Designing a minibinder for an N-acetyltransferase domain-containing protein

Our target is an N-acetyltransferase domain-containing protein.

Target sequence: MRIYEATIADLDGLASVFNNYRVFYRQESNVEEAKVFLRNRIERKESVIFVAVEDGEYIGFTQLYPSFSSISMKELWILNDLFVQAKKRGAGTGKKLLEAAKEFALENGAKGLKLQTEIDNLSAQRLYAENGYLRDNRYFHYELTF

Starting binder: MTKELKNKIVSEAAKAWKESGSRDIDDLFDIILEVMERNGVSTDDELLVLSIAFAIADRLGLKLPPP

Structure prediction before any mutation:
């Protein structure tokens, strides 16, 4: 299994697993729209994406969005997406994707990574805790939706 | 896959999930994959796996946690 930063060369395989991820969130399947979205992120350098590939099959990815800490005056990375295909779960792929994200953030001098997961996502919570993430309960999260 | 076979897989997996008492999404997917294999259905189609998971959740009145 290989973990590496995706480029345009990975777009077709990445779009397939990204589409599966979106369907997990009950979105309509549309691989072509996934390709357009991901192409824009990669070409505009608006995200950093790591893929997990095994025997030519794309089996997972994580997508990092850049952010900043004004108080620390440092870069911060948002781990926005993490997905592993159902039949490949339990093989440590999620941990390896998190390790790649951590190594990237360290290499770029970032303050750290942050993420959010749903209260009832026990699998994700266990994975993040086991990989050094600390839960932060100090803040309310507010959202304005249009 | 036929509607009958899908319904059989959904019913078998929903029963096993309820009996497990688990709240861990990984356990649900492990059950689904096992039931699919037991019924001779390939597990390579992630969208099919998800459609079965959603059918189980809808039958049981449950919300699936995100990945």
């Amino acid at each position: 299994m290989r973990i590496y930063e995706a480029t345009i060369a990975d777009l077709d395989g990445l779009a397939s697993v990204f589409n599966n991820y979106r369907v997990f969130y009950r979105q309509e399947s549309n691989v072509e729209e996934a390709k357009v979205f991901l192409r824009n992120r990669i070409e505009r350098k608006e995200s950093v994406i790591f893929v997990a590939v095994e025997d030519g099959e794309y089996i997972g990815f994580t997508q990092l969005y850049p952010s900043f800490s004004s108080i620390s005056m440092k870069e911060l990375w948002i781990l926005n997406d993490l997905f592993v295909q159902a039949k490949k779960r339990g093989a440590g792929t999620g941990k390896k994707l998190l390790e790649a994200a951590k190594e990237f953030a360290l290499e770029n001098g970032a303050k750290g990574l942050k993420l959010q997961t749903e209260i009832d996502n026990l699998s994700a919570q266990r994975l993040y805790a086991e990989n050094g993430y600390l839960r932060d309960n100090r803040y309310f999260h507010y959202e304005l939706t249009f | 896959m036929t509607k009958e076979l899908k319904n059989k897989i959904v019913s078998e997996a929903a029963k096993a999930w309820k009996e497990s008492g688990s709240r861990d999404i990984d356990d649900l997917f492990d059950i689904i994959l096992e039931v699919m294999e037991r019924n001779g259905v390939s597990t390579d189609d992630e969208l099919l796996v998800l459609s079965i998971a959603f059918a189980i959740a809808d039958r049981l009145g449950l919300k699936l946690p995100p990945p």

Every structure here, and every gain, loss or tie, comes from computation rather than measurement.

Round 1. We begin with E46T. In the binder's third helix, E46 lies against target N20, Q85 and A86 and hydrogen-bonds to the A86 backbone. The prediction places E46T far below the running best, our starting design, so we drop it. No reliable pose emerges. Threonine is short, branched and uncharged, and probably cannot make the glutamate's hydrogen bond.

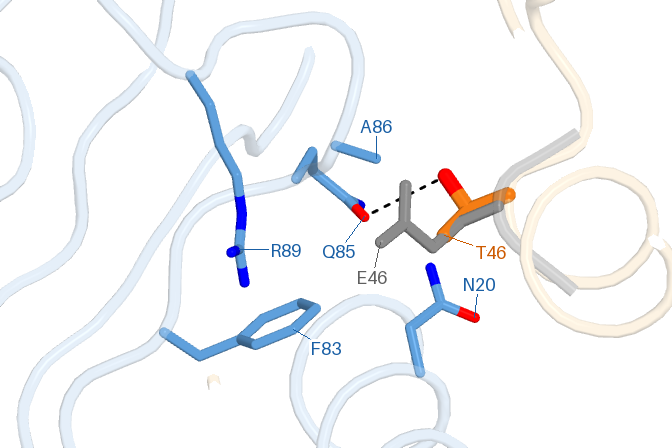
E46T near target N20, Q85 and A86, with the old side chain gray, the new one orange and target residues blue. In every panel, a dashed line is a polar contact in that particular model; only those that persist from model to model count as bonds in the text.

Round 2. Next is F29V+T43L. F29, in the second helix, rests on target F24 and A86, while the loop residue T43 only grazes target K87. With both mutations present, the binder's hold is predicted to loosen, and we keep neither. Again the pose is uncertain. Losing an aromatic ring beside target F24 is a plausible cause, but we cannot separate the two changes.

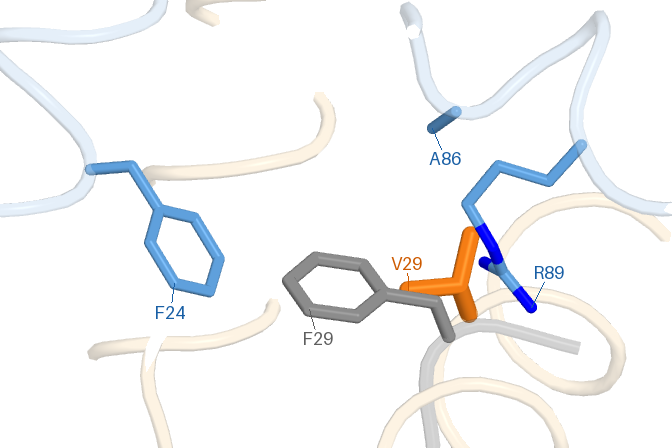
F29V beside target F24, A86 and R89.

Round 3. Now L33F, at a second-helix leucine that touches target K87. In predicted affinity, we see no real departure from the running best, so leucine stays. The ring reaches target A86 as well as K87, and binder D26 gains a salt bridge to target R89. Extra contacts, it seems, need not raise the predicted affinity.

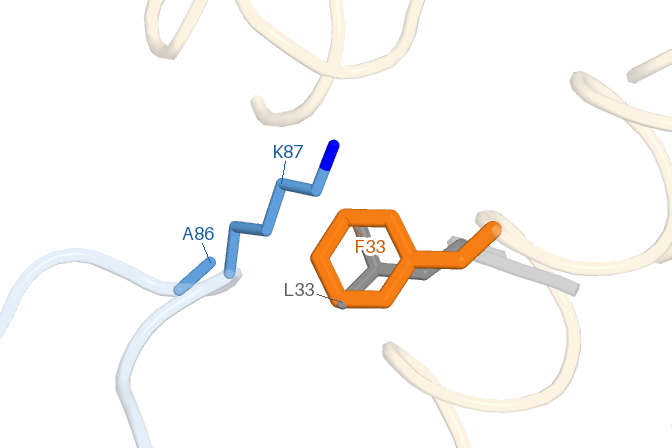
L33F with target A86 and K87.

Round 4. We turn to L50F+F54H, both in the third helix. L50 sits on target V23 and F24, and F54 covers those two and R26. The predicted effect on binding is favorable, and this becomes the running best. F50 now meets target N20, F24 and F83, while H54 lies against F24 and R26 and hydrogen-bonds to the F24 backbone. Binder L64 also settles onto F24. A larger ring may suit this aromatic patch, though this round alone cannot assign the credit.

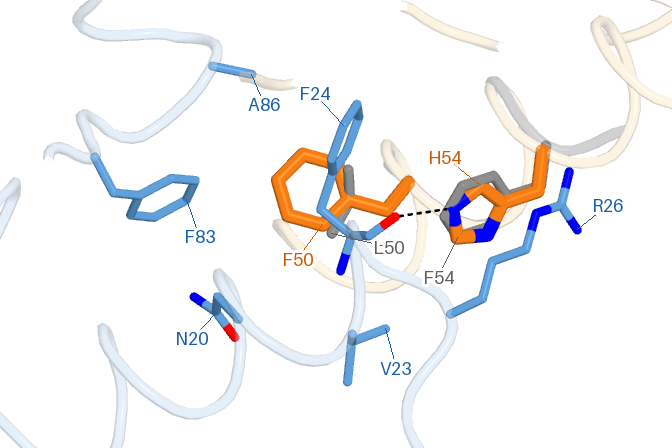
L50F+F54H among target N20, V23, F24, R26 and F83.

Round 5. Here we try E46D+P67Q. E46 holds target N20, Q85 and A86, and P67, the binder's last residue, touches target F24, Y25 and F83. Grafting the pair onto the running best improves its modelled grip, so both go forward. D46 packs less on A86 but keeps the hydrogen bond. Q67 stays against F24 and F83, and its backbone hydrogen-bonds to target Y25 and N121. Removing the proline ring may let the tail settle more comfortably.

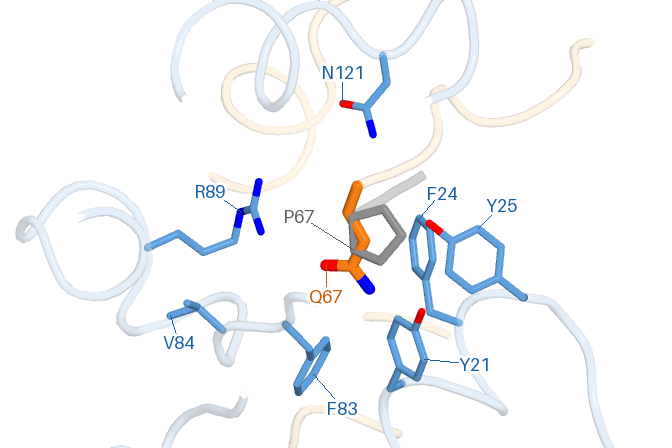
P67Q near target F24, Y25, F83 and N121.

Round 6. Consider D26L+Q67W. D26, in the second helix, forms a salt bridge with target R89 and a hydrogen bond with target S123, and Q67 has the contacts we just saw. Predicted binding is far worse than that of the running best, and we discard both. L26 touches the same partners but can make neither polar bond. W67 spreads onto target V84, A86 and R89. The lost bonds, the added bulk, or both could be responsible.

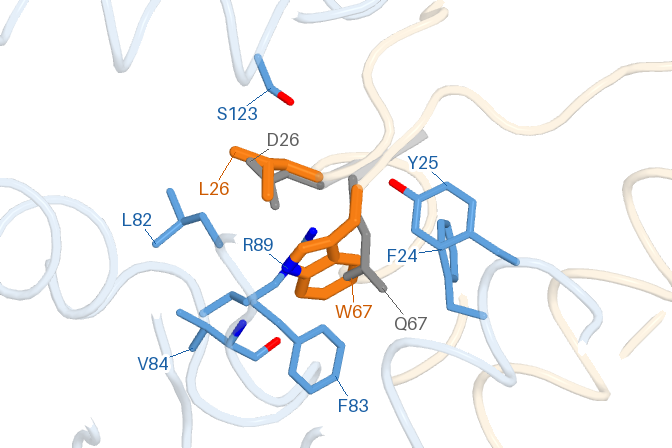
D26L+Q67W with target F24, F83, V84, R89 and S123.

Round 7. R23A shortens a binder loop residue that just brushes target L122. The calculation places it about level with the running best, and arginine stays. Alanine is equally peripheral, which suggests that this side chain contributes little to the interface.

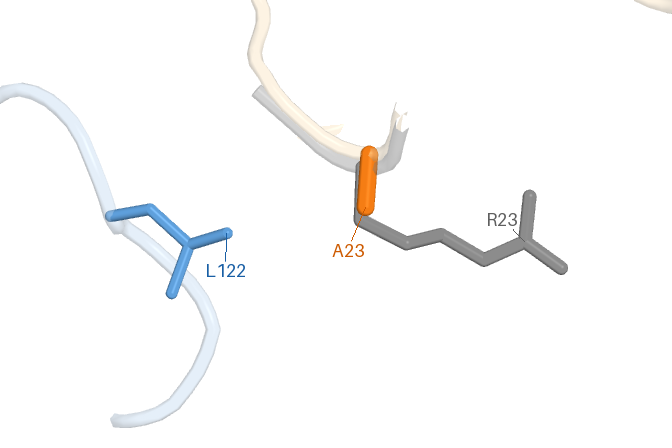
R23A beside target L122.

Round 8. Now L47K+P66R. L47, in the third helix, leans on target N20 and V23, while P66, in the tail, sits against target E118, D120 and N121. With these mutations, the hold is expected to loosen greatly, so neither is kept. There is no dependable pose to inspect. Lysine brings charge to a nonpolar contact and arginine removes the proline's rigidity, and either could be costly despite the target's nearby acids.

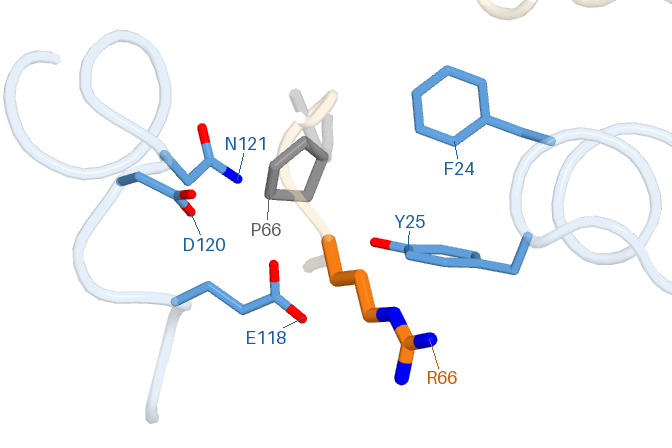
P66R near target E118, D120 and N121.

Round 9. P66S changes that same proline alone, at its contact with target E118, D120 and N121. Predicted affinity shows a steep decline from the running best, and we keep proline. Serine touches target Y25 and makes a backbone hydrogen bond to N121, but neighboring binder Q67 loses target F24 and F83. The ring probably shapes the tail as well as supplying packing.

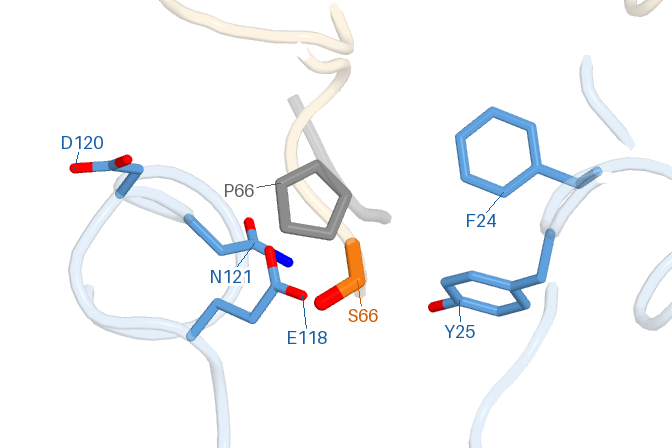
P66S with target Y25, E118, D120 and N121.

Round 10. L47Y puts an aromatic ring where leucine meets target N20 and V23. The computed effect on binding is strongly detrimental, so leucine remains. No trustworthy pose is found. Tyrosine may be too bulky here, and taken with the lysine variant, this suggests a site suited to a moderate, nonpolar side chain.

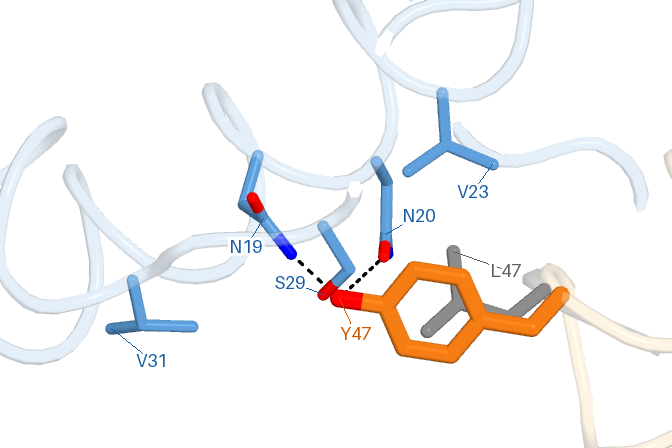
L47Y near target N19, N20 and V23.

Round 11. D46E restores the original glutamate, where aspartate touches target N20 and Q85 and bonds to the A86 backbone. Grafting it onto the running best leaves the predicted grip essentially unchanged, and we stay with aspartate. Glutamate keeps the bond and regains packing on A86. Either acid seems to serve, which points to P67Q as the likely source of the gain in round 5.

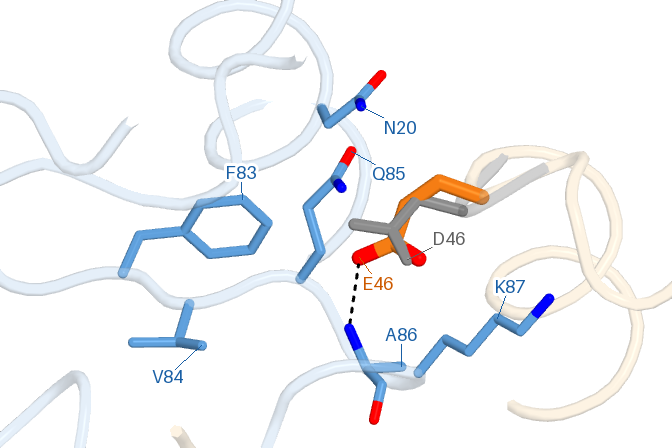
D46E among target N20, Q85 and A86.

Round 12. We come to F50L+Q67W. F50 contacts target N20, F24 and F83, and Q67 also lies on F24 and F83. Modelled binding is much worse than that of the running best, and both are set aside. L50 touches V23 but no longer reaches F83. W67 extends to target V84 and R89 and loses the hydrogen bond to Y25, while binder D26 loses its bond to target S123. Both tryptophan variants fare badly, but each carries a second mutation, so the blame remains uncertain.

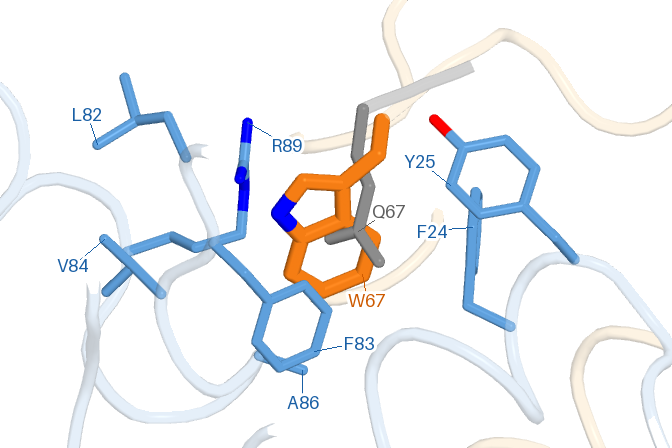
Q67W near target F24, Y25, F83, V84 and R89.

Round 13. H54F returns phenylalanine to the position where histidine touches target F24 and R26 and bonds to the F24 backbone. The prediction places it above the running best, and we carry it forward. The hydrogen bond goes, but F54 and binder F50 both gain target V23. In the tail, L64 gains a backbone bond to target R26, and P65 meets F24 as Q67 leaves it. Nonpolar coverage seems worth more than the histidine's bond, so L50F probably drove round 4.

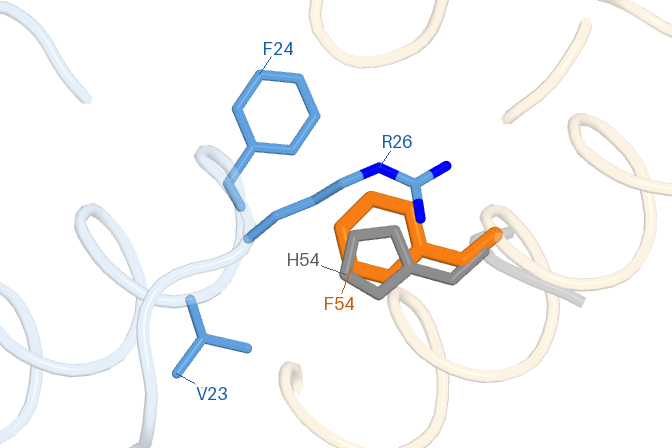
H54F with target V23, F24 and R26.

Round 14. We try P66S on this new background, where the proline touches target F24 as well as E118, D120 and N121. With serine present, the hold is predicted to loosen sharply, so proline stays. Serine hydrogen-bonds to E118 through both side chain and backbone, but binder L64 and P65 come off target F24, and L64 loses its bond to R26. The new bonds apparently cannot pay for a displaced tail.

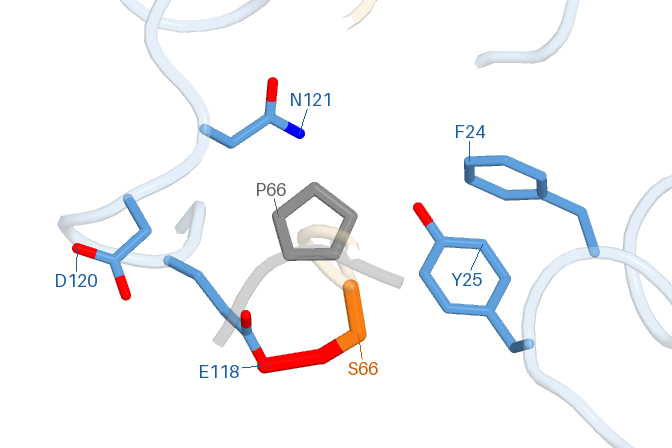
P66S beside target F24, Y25, E118 and N121.

Round 15. L62I alters a residue in the binder's tail loop that has no lasting contact with the target. Predicted affinity improves over the running best, and we adopt it. Isoleucine makes no lasting contact either, so the contacts do not explain this result. An effect on the loop's shape is possible.

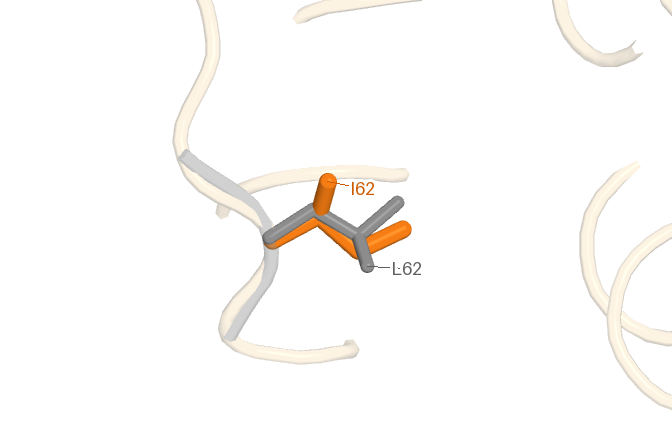
L62I, with no target residue close enough to draw.

Round 16. With I62 in place, we test P66S, where proline now rests on target F24, D120 and N121. The predicted effect is strongly detrimental, and proline is retained. Serine again bonds to target E118, while binder L64 loses target F24 and binder F54 loses target V23. On three backgrounds, then, serine seems to disturb the packing of other binder residues.

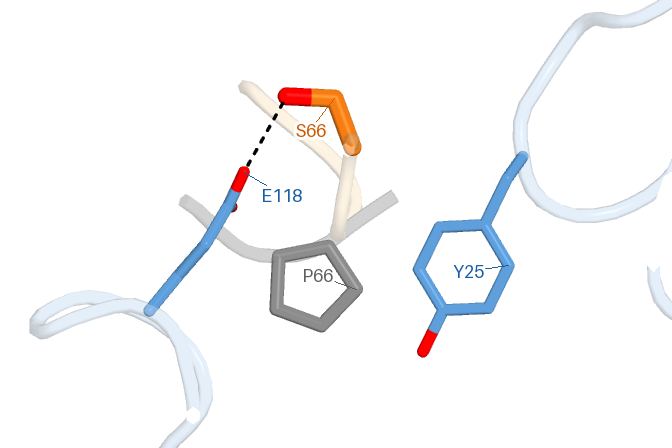
P66S near target Y25 and E118, with the old binder laid onto the new pose.

The best design overall comes from round 15. It differs from the start by E46D+L50F+L62I+P67Q, has a confidently modelled interface, and is predicted to bind far better.

Final binder: MTKELKNKIVSEAAKAWKESGSRDIDDLFDIILEVMERNGVSTDDDLLVFSIAFAIADRLGIKLPPQ

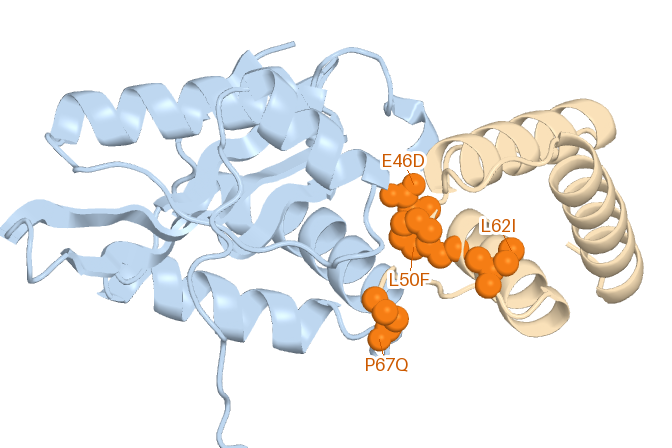
The whole final complex, with the target pale blue, the binder pale orange and side chains that differ from the start as orange spheres.

So what does this target want? The predictions favor nonpolar cover over target V23 and F24, with phenylalanine at binder positions 50 and 54, leucine at 47, and F29 alongside. They favor an acid of either length at binder 46, bonding to the target's A86 backbone. In the binder's tail, they favor proline at 66, which appears to keep L64 and P65 on target F24, glutamine over proline at 67, and, for unclear reasons, isoleucine at 62. Around the rim, binder D24 and D26 pair with target R126, D44 with K87, and D58 with R26, though none of these acids is tested alone.

The predictions disfavor threonine at binder 46, tyrosine at 47 and serine at 66. F29V+T43L, L47K+P66R and both pairs containing Q67W also fare poorly, without a single mutation isolated as the cause. Above all, the predictions warn against trading well-fitted packing for an extra hydrogen bond.